# Substitutions in a minibinder against the protease Prp

The starting design is a 93-residue minibinder that lays its second and third helices against a mostly helical face of Prp, a ribosomal processing cysteine protease from Alicyclobacillaceae.

Target sequence: MIRVKVQRDRRGRIRRLKVSGHAGWSEAGQDIVCAAVSALTLNLVNSCQSLLGVSLPATARNGFLDLDVPPDLPDEISDQVQLLLESCVFGLWQTAVQYRHHVTMSGEVKGRWNAC

Starting design: SIKRKELKEIMEFILNFAFDYFFREFPDASEKIKKHAKIFYNILKEQAELIFKILDKKKYDDEKFFKKAFLYFKNLIKQKINFLISLVKKENQ

The two are predicted to dock like this:
């Protein structure tokens, strides 16, 4: 079971994203769901670094992410980071919907995409 | 400068092109892999729609911010396609 936990501040900005439960994932390379989740988490971290120039406090490896968002990022950078985070959380949520027996989400999952 | 509408159309084109490429080049992929490919396509399509919805609400400098969101999404598509191709190759071993 892959577990995704989302924490947000009072403004609704994502402050922590934790993805776990991938033990043994890379051994077989056969778990489609684990690979789908890993693509989202690794792409998020890599894109923050390469596209935004932001190294978020994070531990990231195949099937695992524990990420914190500093509260003091400049507004434009924070907005760009939040766009990527919201897209990632939405992708994880859709993955959980499609693969409900393999992925569960908890915490403050709903974001900007829910109000539309 | 590239308008927001044109970037959206280009992103949708790349998504469709990548998945049309996969189905055309690997017609012998198992039905299991084809089913997952369709699921990945639908998720990516909805993620692209979300990105543009958020950008419309924020009213940022369209070209700069959209270019970064576009590259993020393009890299995600590439990663999903490469994974699907790897599944077909394993299946053929």
């Amino acid at each position: 079971m892959i577990r995704v936990k989302v924490q947000r501040d009072r403004r609704g900005r994502i402050r922590r994203l934790k993805v776990s439960g991938h033990a043994g994932w890379s051994e077989a390379g056969q778990d489609i769901v684990c690979a789908a989740v890993s693509a989202l988490t690794l792409n998020l971290v890599n894109s923050c670094q390469s596209l935004l120039g932001v190294s978020l406090p994070a531990t990231a490896r195949n099937g695992f992410l524990d990420l914190d968002v500093p509260p003091d990022l400049p507004d434009e950078i924070s907005d760009q980071v939040q766009l990527l985070l919201e897209s990632c959380v939405f992708g994880l949520w859709q993955t959980a919907v499609q693969y409900r027996h393999h992925v569960t989400m908890s915490g403050e999952v709903k974001g900007r995409w829910n109000a539309c | 400068s590239i308008k927001r509408k044109e970037l959206k159309e280009i992103m949708e084109f790349i998504l469709n092109f990548a998945f049309d490429y996969f189905f055309r080049e690997f017609p012998d992929a198992s039905e299991k892999i084809k089913k997952h490919a369709k699921i990945f396509y639908n998720i990516l399509k909805e993620q692209a729609e979300l990105i543009f919805k958020i950008l419309d609400k924020k009213k940022y400098d369209d070209e700069k911010f959209f270019k970064k969101a576009f590259l993020y999404f393009k890299n995600l598509i590439k990663q999903k396609i490469n994974f699907l191709i790897s599944l077909v190759k394993k299946e053929n071993q």

The binder's helix 2 runs from the target's Ile32 and Tyr99, past Phe90, to Leu83 and the C-terminal tail. Helix 3 returns across the target's Leu51, Asn43 and Ala39. All structures and binding effects here are computed by a model, not measured.

## H36K

The binder's His36 rests against the target's Ile32 and Tyr99, hydrogen bonding to the tyrosine. Bearing H36K, the binder is predicted to bind far less strongly. The model cannot place it reliably, perhaps because a flexible lysine cannot reproduce the ring's combination of packing and hydrogen bonding.

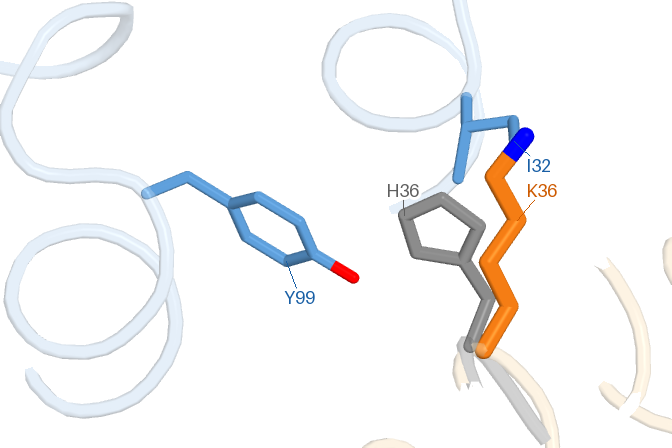
H36K overlaid on the earlier pose near target Ile32 and Tyr99, with the old side chain gray, the new one orange and target residues blue. In every panel, a dashed line is a polar contact in that particular model; the description keeps to bonds found in a majority of the models.

## K68E

Lys68, on the binder's helix 3, only grazes the target's Leu51, Leu52 and Gln80. The K68E variant's predicted affinity falls sharply, and its position becomes uncertain. Charge reversal may matter, but such light contacts explain little.

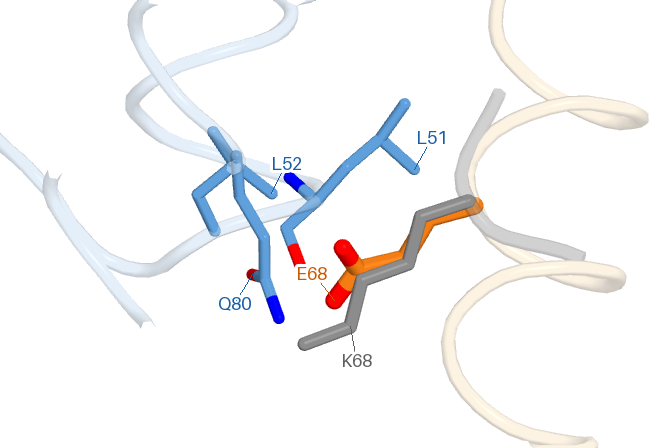
K68E overlaid on the earlier pose near target Leu51, Leu52 and Gln80.

## L71H

The binder's Leu71 lies against the target's Leu51. The model estimates that L71H greatly diminishes binding. No dependable pose emerges, and a polar ring is probably a poor partner for leucine.

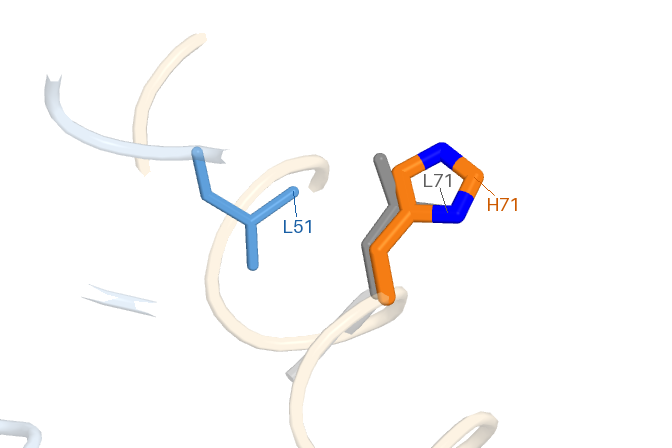
L71H beside target Leu51.

## F40I

Phe40, on the binder's helix 2, covers the target's Ile32 and Ala36. With F40I, the binder is expected to hold much more weakly, and its placement is unresolved. Isoleucine is hydrophobic too, but may lack the reach to fill this space.

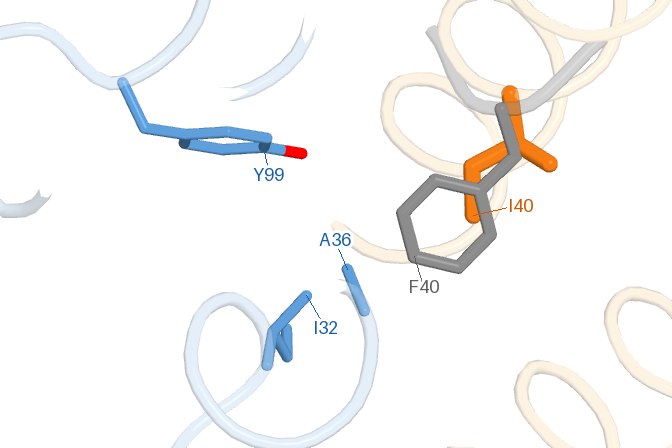
F40I overlaid on the earlier pose near target Ile32, Ala36 and Tyr99.

## E46M and K57E

The binder's Glu46 touches the target's Phe90 and hydrogen bonds to Gln94, while its Lys57 meets the target's terminal Cys116. With both substitutions, computed affinity drops steeply, leaving no trustworthy pose. Losing a polar partner for Gln94 or bringing an acid near the target's C-terminus could be responsible; this candidate cannot separate them.

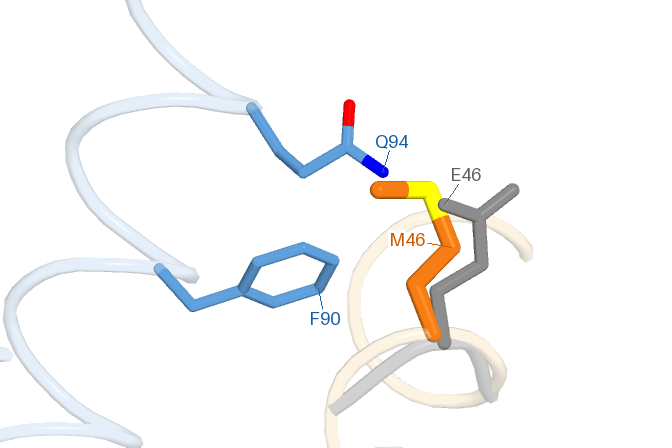
E46M overlaid on the earlier pose near target Phe90 and Gln94.

## A69D

Ala69, on the binder's helix 3, just brushes the target's Leu83. The model estimates that A69D severely weakens binding, and it finds no convincing arrangement. A carboxylate may be costly beside this hydrophobic surface, or may disturb the binder's own helices.

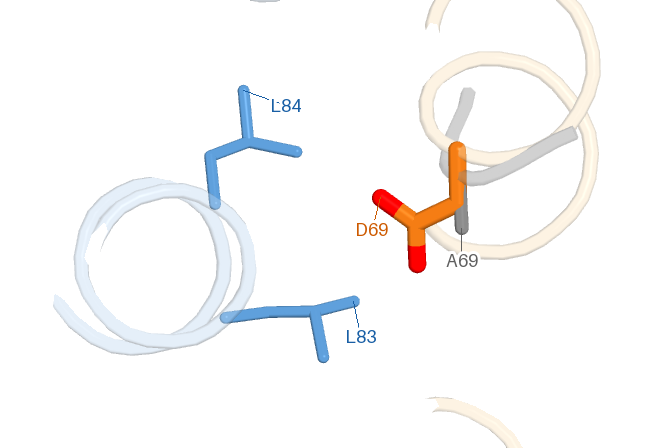
A69D overlaid on the earlier pose near target Leu83 and Leu84.

## I51L

The binder's Ile51 contacts the target's Leu83 and Ser87. Bearing I51L, the binder is predicted to bind more strongly, and this becomes the working design.

Leucine keeps only Leu83. The binder also loses hydrogen bonds from Glu46 to target Gln94 and from Gln47 to the target's Ser87 side chain, along with Lys57's contact with target Cys116. The contacts therefore do not explain the gain, though leucine's greater helix propensity might contribute.

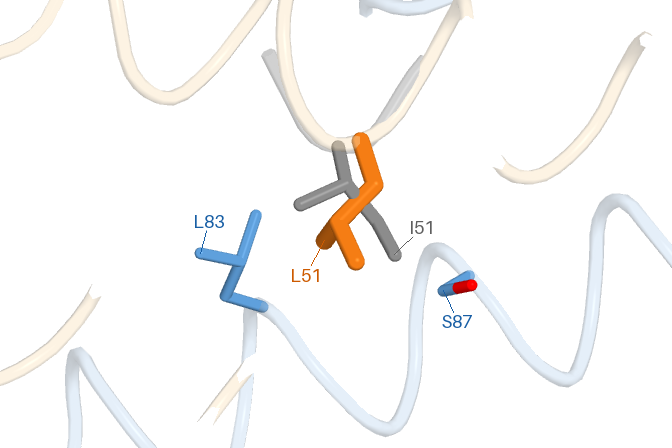
I51L beside target Leu83 and Ser87.

## K53V

The binder's Lys53 reaches the target's Cys116. The K53V variant's predicted affinity decreases markedly, with no well-defined pose. Valine is short and branches close to the backbone, so the cost may lie in the helix as much as in the contact.

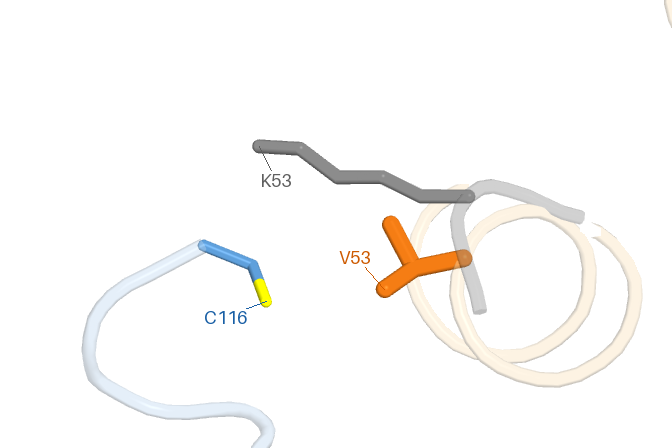
K53V overlaid on the earlier pose near target Cys116.

## F83Q

The binder's Phe83 sits on the target's Ile32 and Ala35. The model estimates that F83Q greatly reduces binding.

The binder shifts, leaving the glutamine faintly touching target Phe90. Its Ile43, Glu46 and Leu51 lose contact with the target's Gln98, Phe90 and Leu83, respectively, suggesting that the aromatic ring helps hold the whole interface in register.

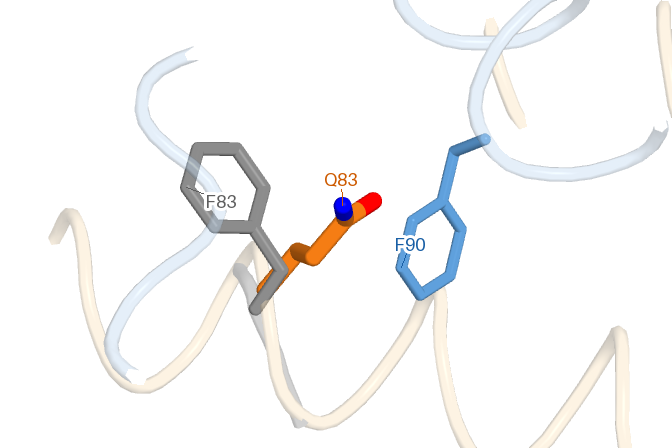
F83Q near target Phe90, with the old binder overlaid on the new pose.

## L50F

The binder's Leu50 lies against the target's Phe90 and Trp113. With L50F, the binder is expected to bind more tightly, and the substitution joins the working design.

Phenylalanine keeps both aromatic neighbours and extends to the target's Glu86 and Ser87, so broader coverage plausibly helps. The binder's Glu46 regains contact with target Gln94, its Lys53 leaves target Cys116, and its Lys58 no longer sits near the like-charged target Arg112.

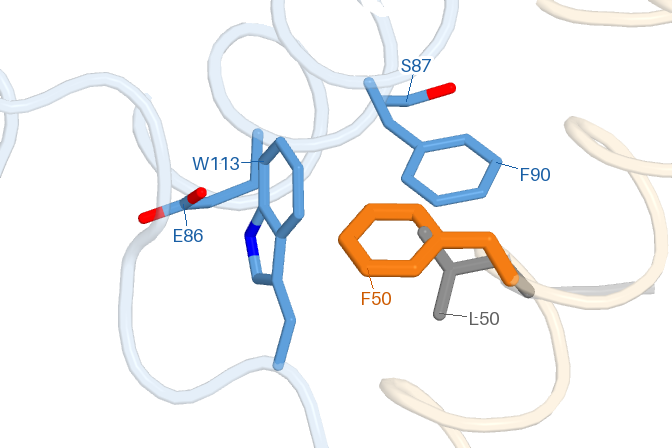
L50F among target Glu86, Ser87, Phe90 and Trp113.

## Q47M and K80L

The binder's Gln47 touches target Gly91 and hydrogen bonds to the backbone of target Ser87. Its Lys80 contacts the target's Ala36 and Ala39, bonding to the Ala36 backbone. With both substitutions, predicted affinity increases, and both are carried forward.

Met47 now spans the target's Leu40 and Gly91, and Leu80 rests on Ala39. The binder also gains a Lys68 contact with target Leu52 and a Gln79 hydrogen bond to target Asn43. Nonpolar side chains may suit this stretch better than polar ones that must shed water, but neither substitution can be credited alone.

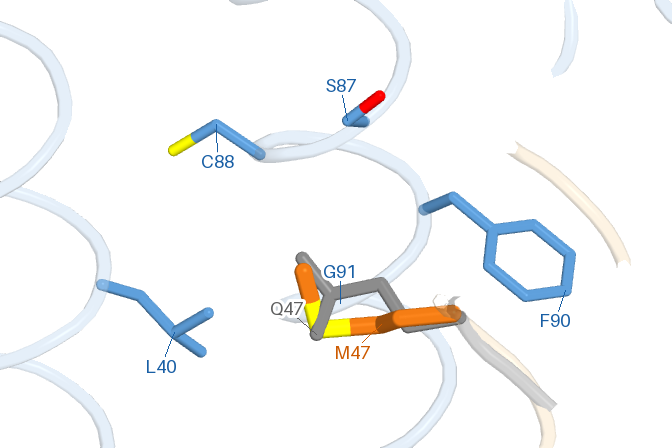
Q47M near target Leu40, Ser87 and Gly91.

## F50D

The binder's Phe50 covers the target's Glu86, Ser87, Phe90 and Trp113. The model estimates that F50D leaves binding about the same, so phenylalanine stays.

Of those contacts aspartate keeps only Phe90, but it forms a salt bridge with target Arg112. The binder's Ile54 also meets that arginine, while its Lys57 loses a regained contact with target Cys116. Charge pairing apparently compensates for the lost packing.

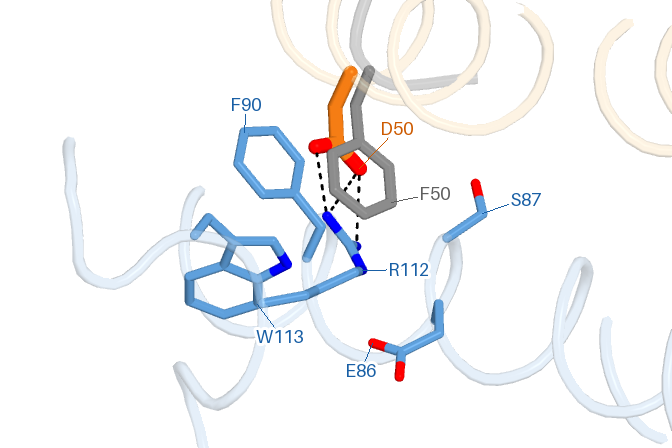
F50D near target Phe90, Arg112 and Trp113.

## K57R

The binder's Lys57 lies along target Cys116 and hydrogen bonds to its backbone. Bearing K57R, the binder is predicted to bind with much the same strength, and lysine is retained.

Arginine touches the target's Ala115 and Cys116, moving the bond to the Ala115 backbone, and the binder's Ile54 also reaches Cys116. The tail seems to accommodate either long, basic side chain.

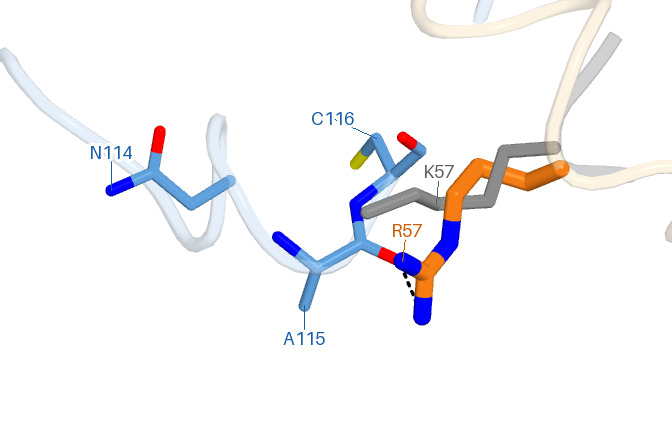
K57R beside target Asn114, Ala115 and Cys116.

## E46Q

The binder's Glu46 contacts the target's Phe90 and Gln94. The E46Q variant's computed affinity is essentially maintained, and the working design is unchanged. Glutamine keeps both contacts, suggesting that the negative charge is dispensable.

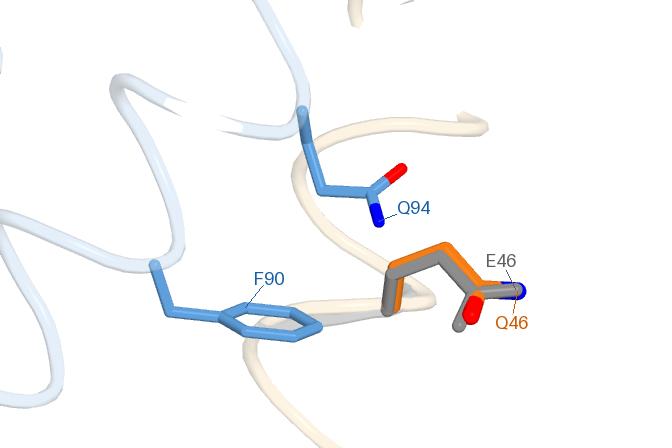
E46Q beside target Phe90 and Gln94.

## Q79A

The binder's Gln79 hydrogen bonds to target Asn43. The model estimates that Q79A hardly changes binding, and it is not adopted. Alanine merely skims target Ala39, so the lost bond probably contributes little beyond what water would provide.

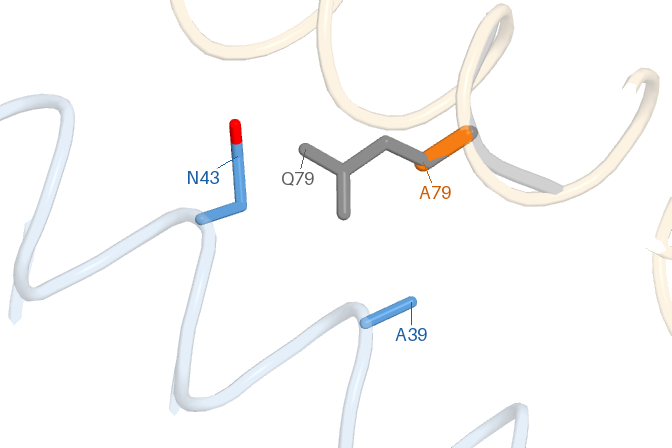
Q79A near target Ala39 and Asn43.

## L71I

The binder's Leu71 still rests on target Leu51. With L71I, the binder is expected to bind about as strongly, and leucine stays. Isoleucine preserves the contact, and the binder's Lys53 returns to target Cys116. Taken with L71H, this suggests that aliphatic character matters more here than exact branching.

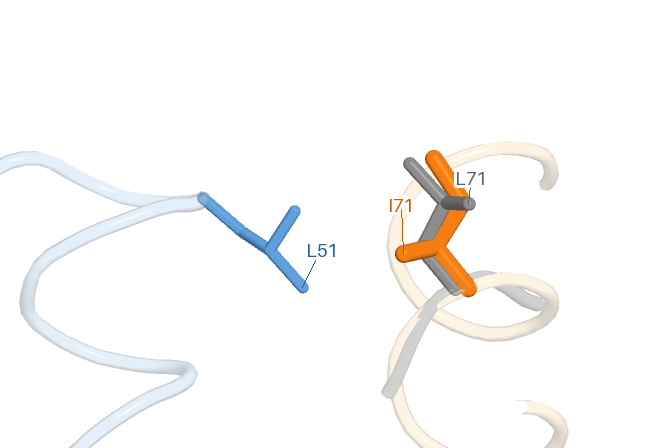
L71I beside target Leu51.

## K53R and K57R

In the working design, Lys53 has no lasting target contact, while Lys57 touches target Cys116 and bonds to its backbone. With both changed to arginine, predicted affinity holds roughly level, and neither is kept.

Arg53 also lacks a steady partner, and Arg57 bonds to the backbone of target Trp113. This fits the idea that valine's cost at 53 involves more than a lost contact.

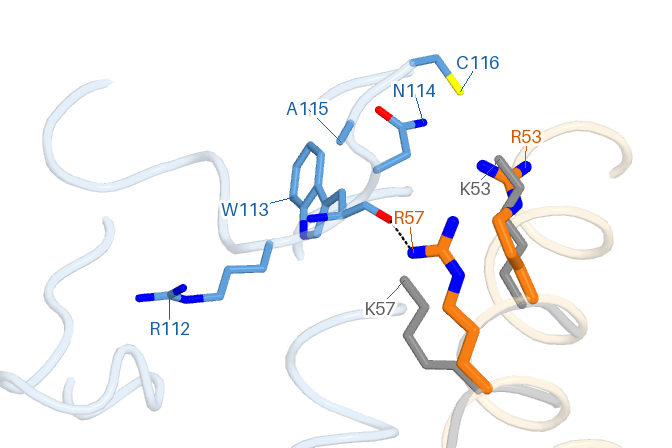
K53R and K57R near the target's tail, Arg112 to Cys116.

## M47R

The binder's Met47 lies against the target's Leu40 and Gly91. The model estimates that M47R drastically diminishes binding, and it cannot settle on a pose. A site that accepts glutamine or methionine probably has neither the room nor a countercharge for arginine.

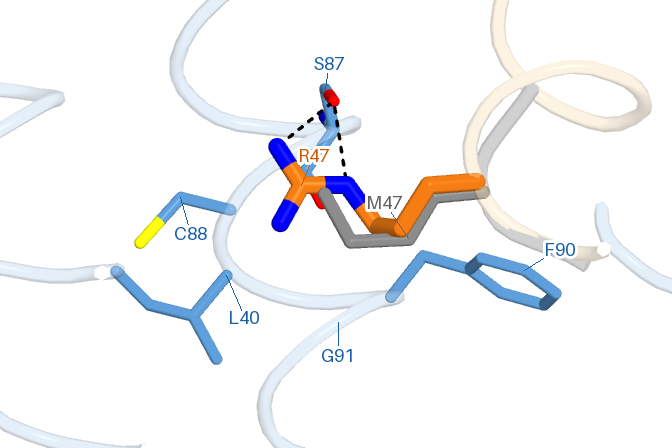
M47R near target Leu40, Ser87 and Gly91.

## L76N

The binder's Leu76 contacts the target's Ala39, Leu40 and Asn43. Bearing L76N, the binder is predicted to bind with similar strength, so leucine remains. Asparagine gives up that packing for a hydrogen bond to target Asn43, apparently an even trade.

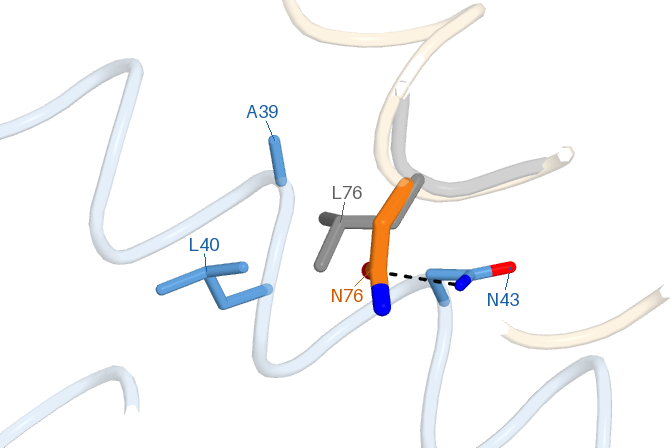
L76N beside target Ala39, Leu40 and Asn43.

## The final design and what Prp favors

The best design carries Q47M, L50F, I51L and K80L. It is predicted to bind far better than the starting design, with a confidently modelled interface.

Final design: SIKRKELKEIMEFILNFAFDYFFREFPDASEKIKKHAKIFYNILKEMAEFLFKILDKKKYDDEKFFKKAFLYFKNLIKQLINFLISLVKKENQ

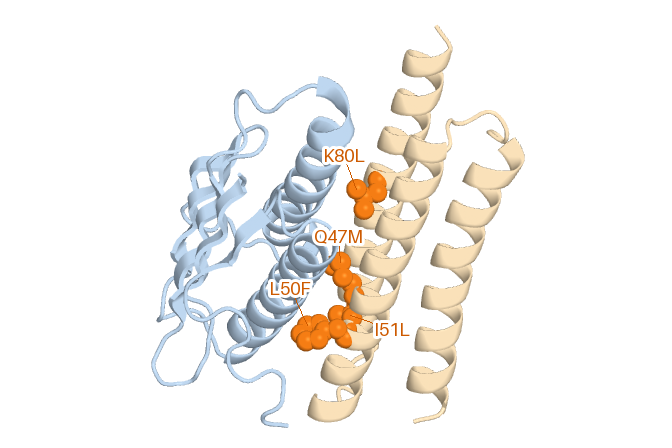
The final complex, with the target pale blue, the binder pale orange and side chains that differ from the start as orange spheres.

The predictions favor rings around the target's Ile32: the binder's His36, which also bonds to target Tyr99, and its Phe40 and Phe83. Centrally, they favor binder Met47 and Leu80, tested together, over the target's Leu40, Gly91 and Ala39, and binder Leu51 against target Leu83. Binder position 71 suits leucine or isoleucine. The binder's Tyr72 contacts the target's Asn43, Leu84 and Ser87, but is untested.

Other binder positions allow alternatives. Position 50 takes phenylalanine against the target's aromatics or aspartate paired with its Arg112. Positions 53 and 57 accept lysine or arginine, 46 glutamate or glutamine, 76 leucine or asparagine, and 79 glutamine or alanine.

The predictions argue against lysine at binder position 36, isoleucine at 40, arginine at 47, valine at 53, acids at 68 or 69, histidine at 71, glutamine at 83, and E46M combined with K57E.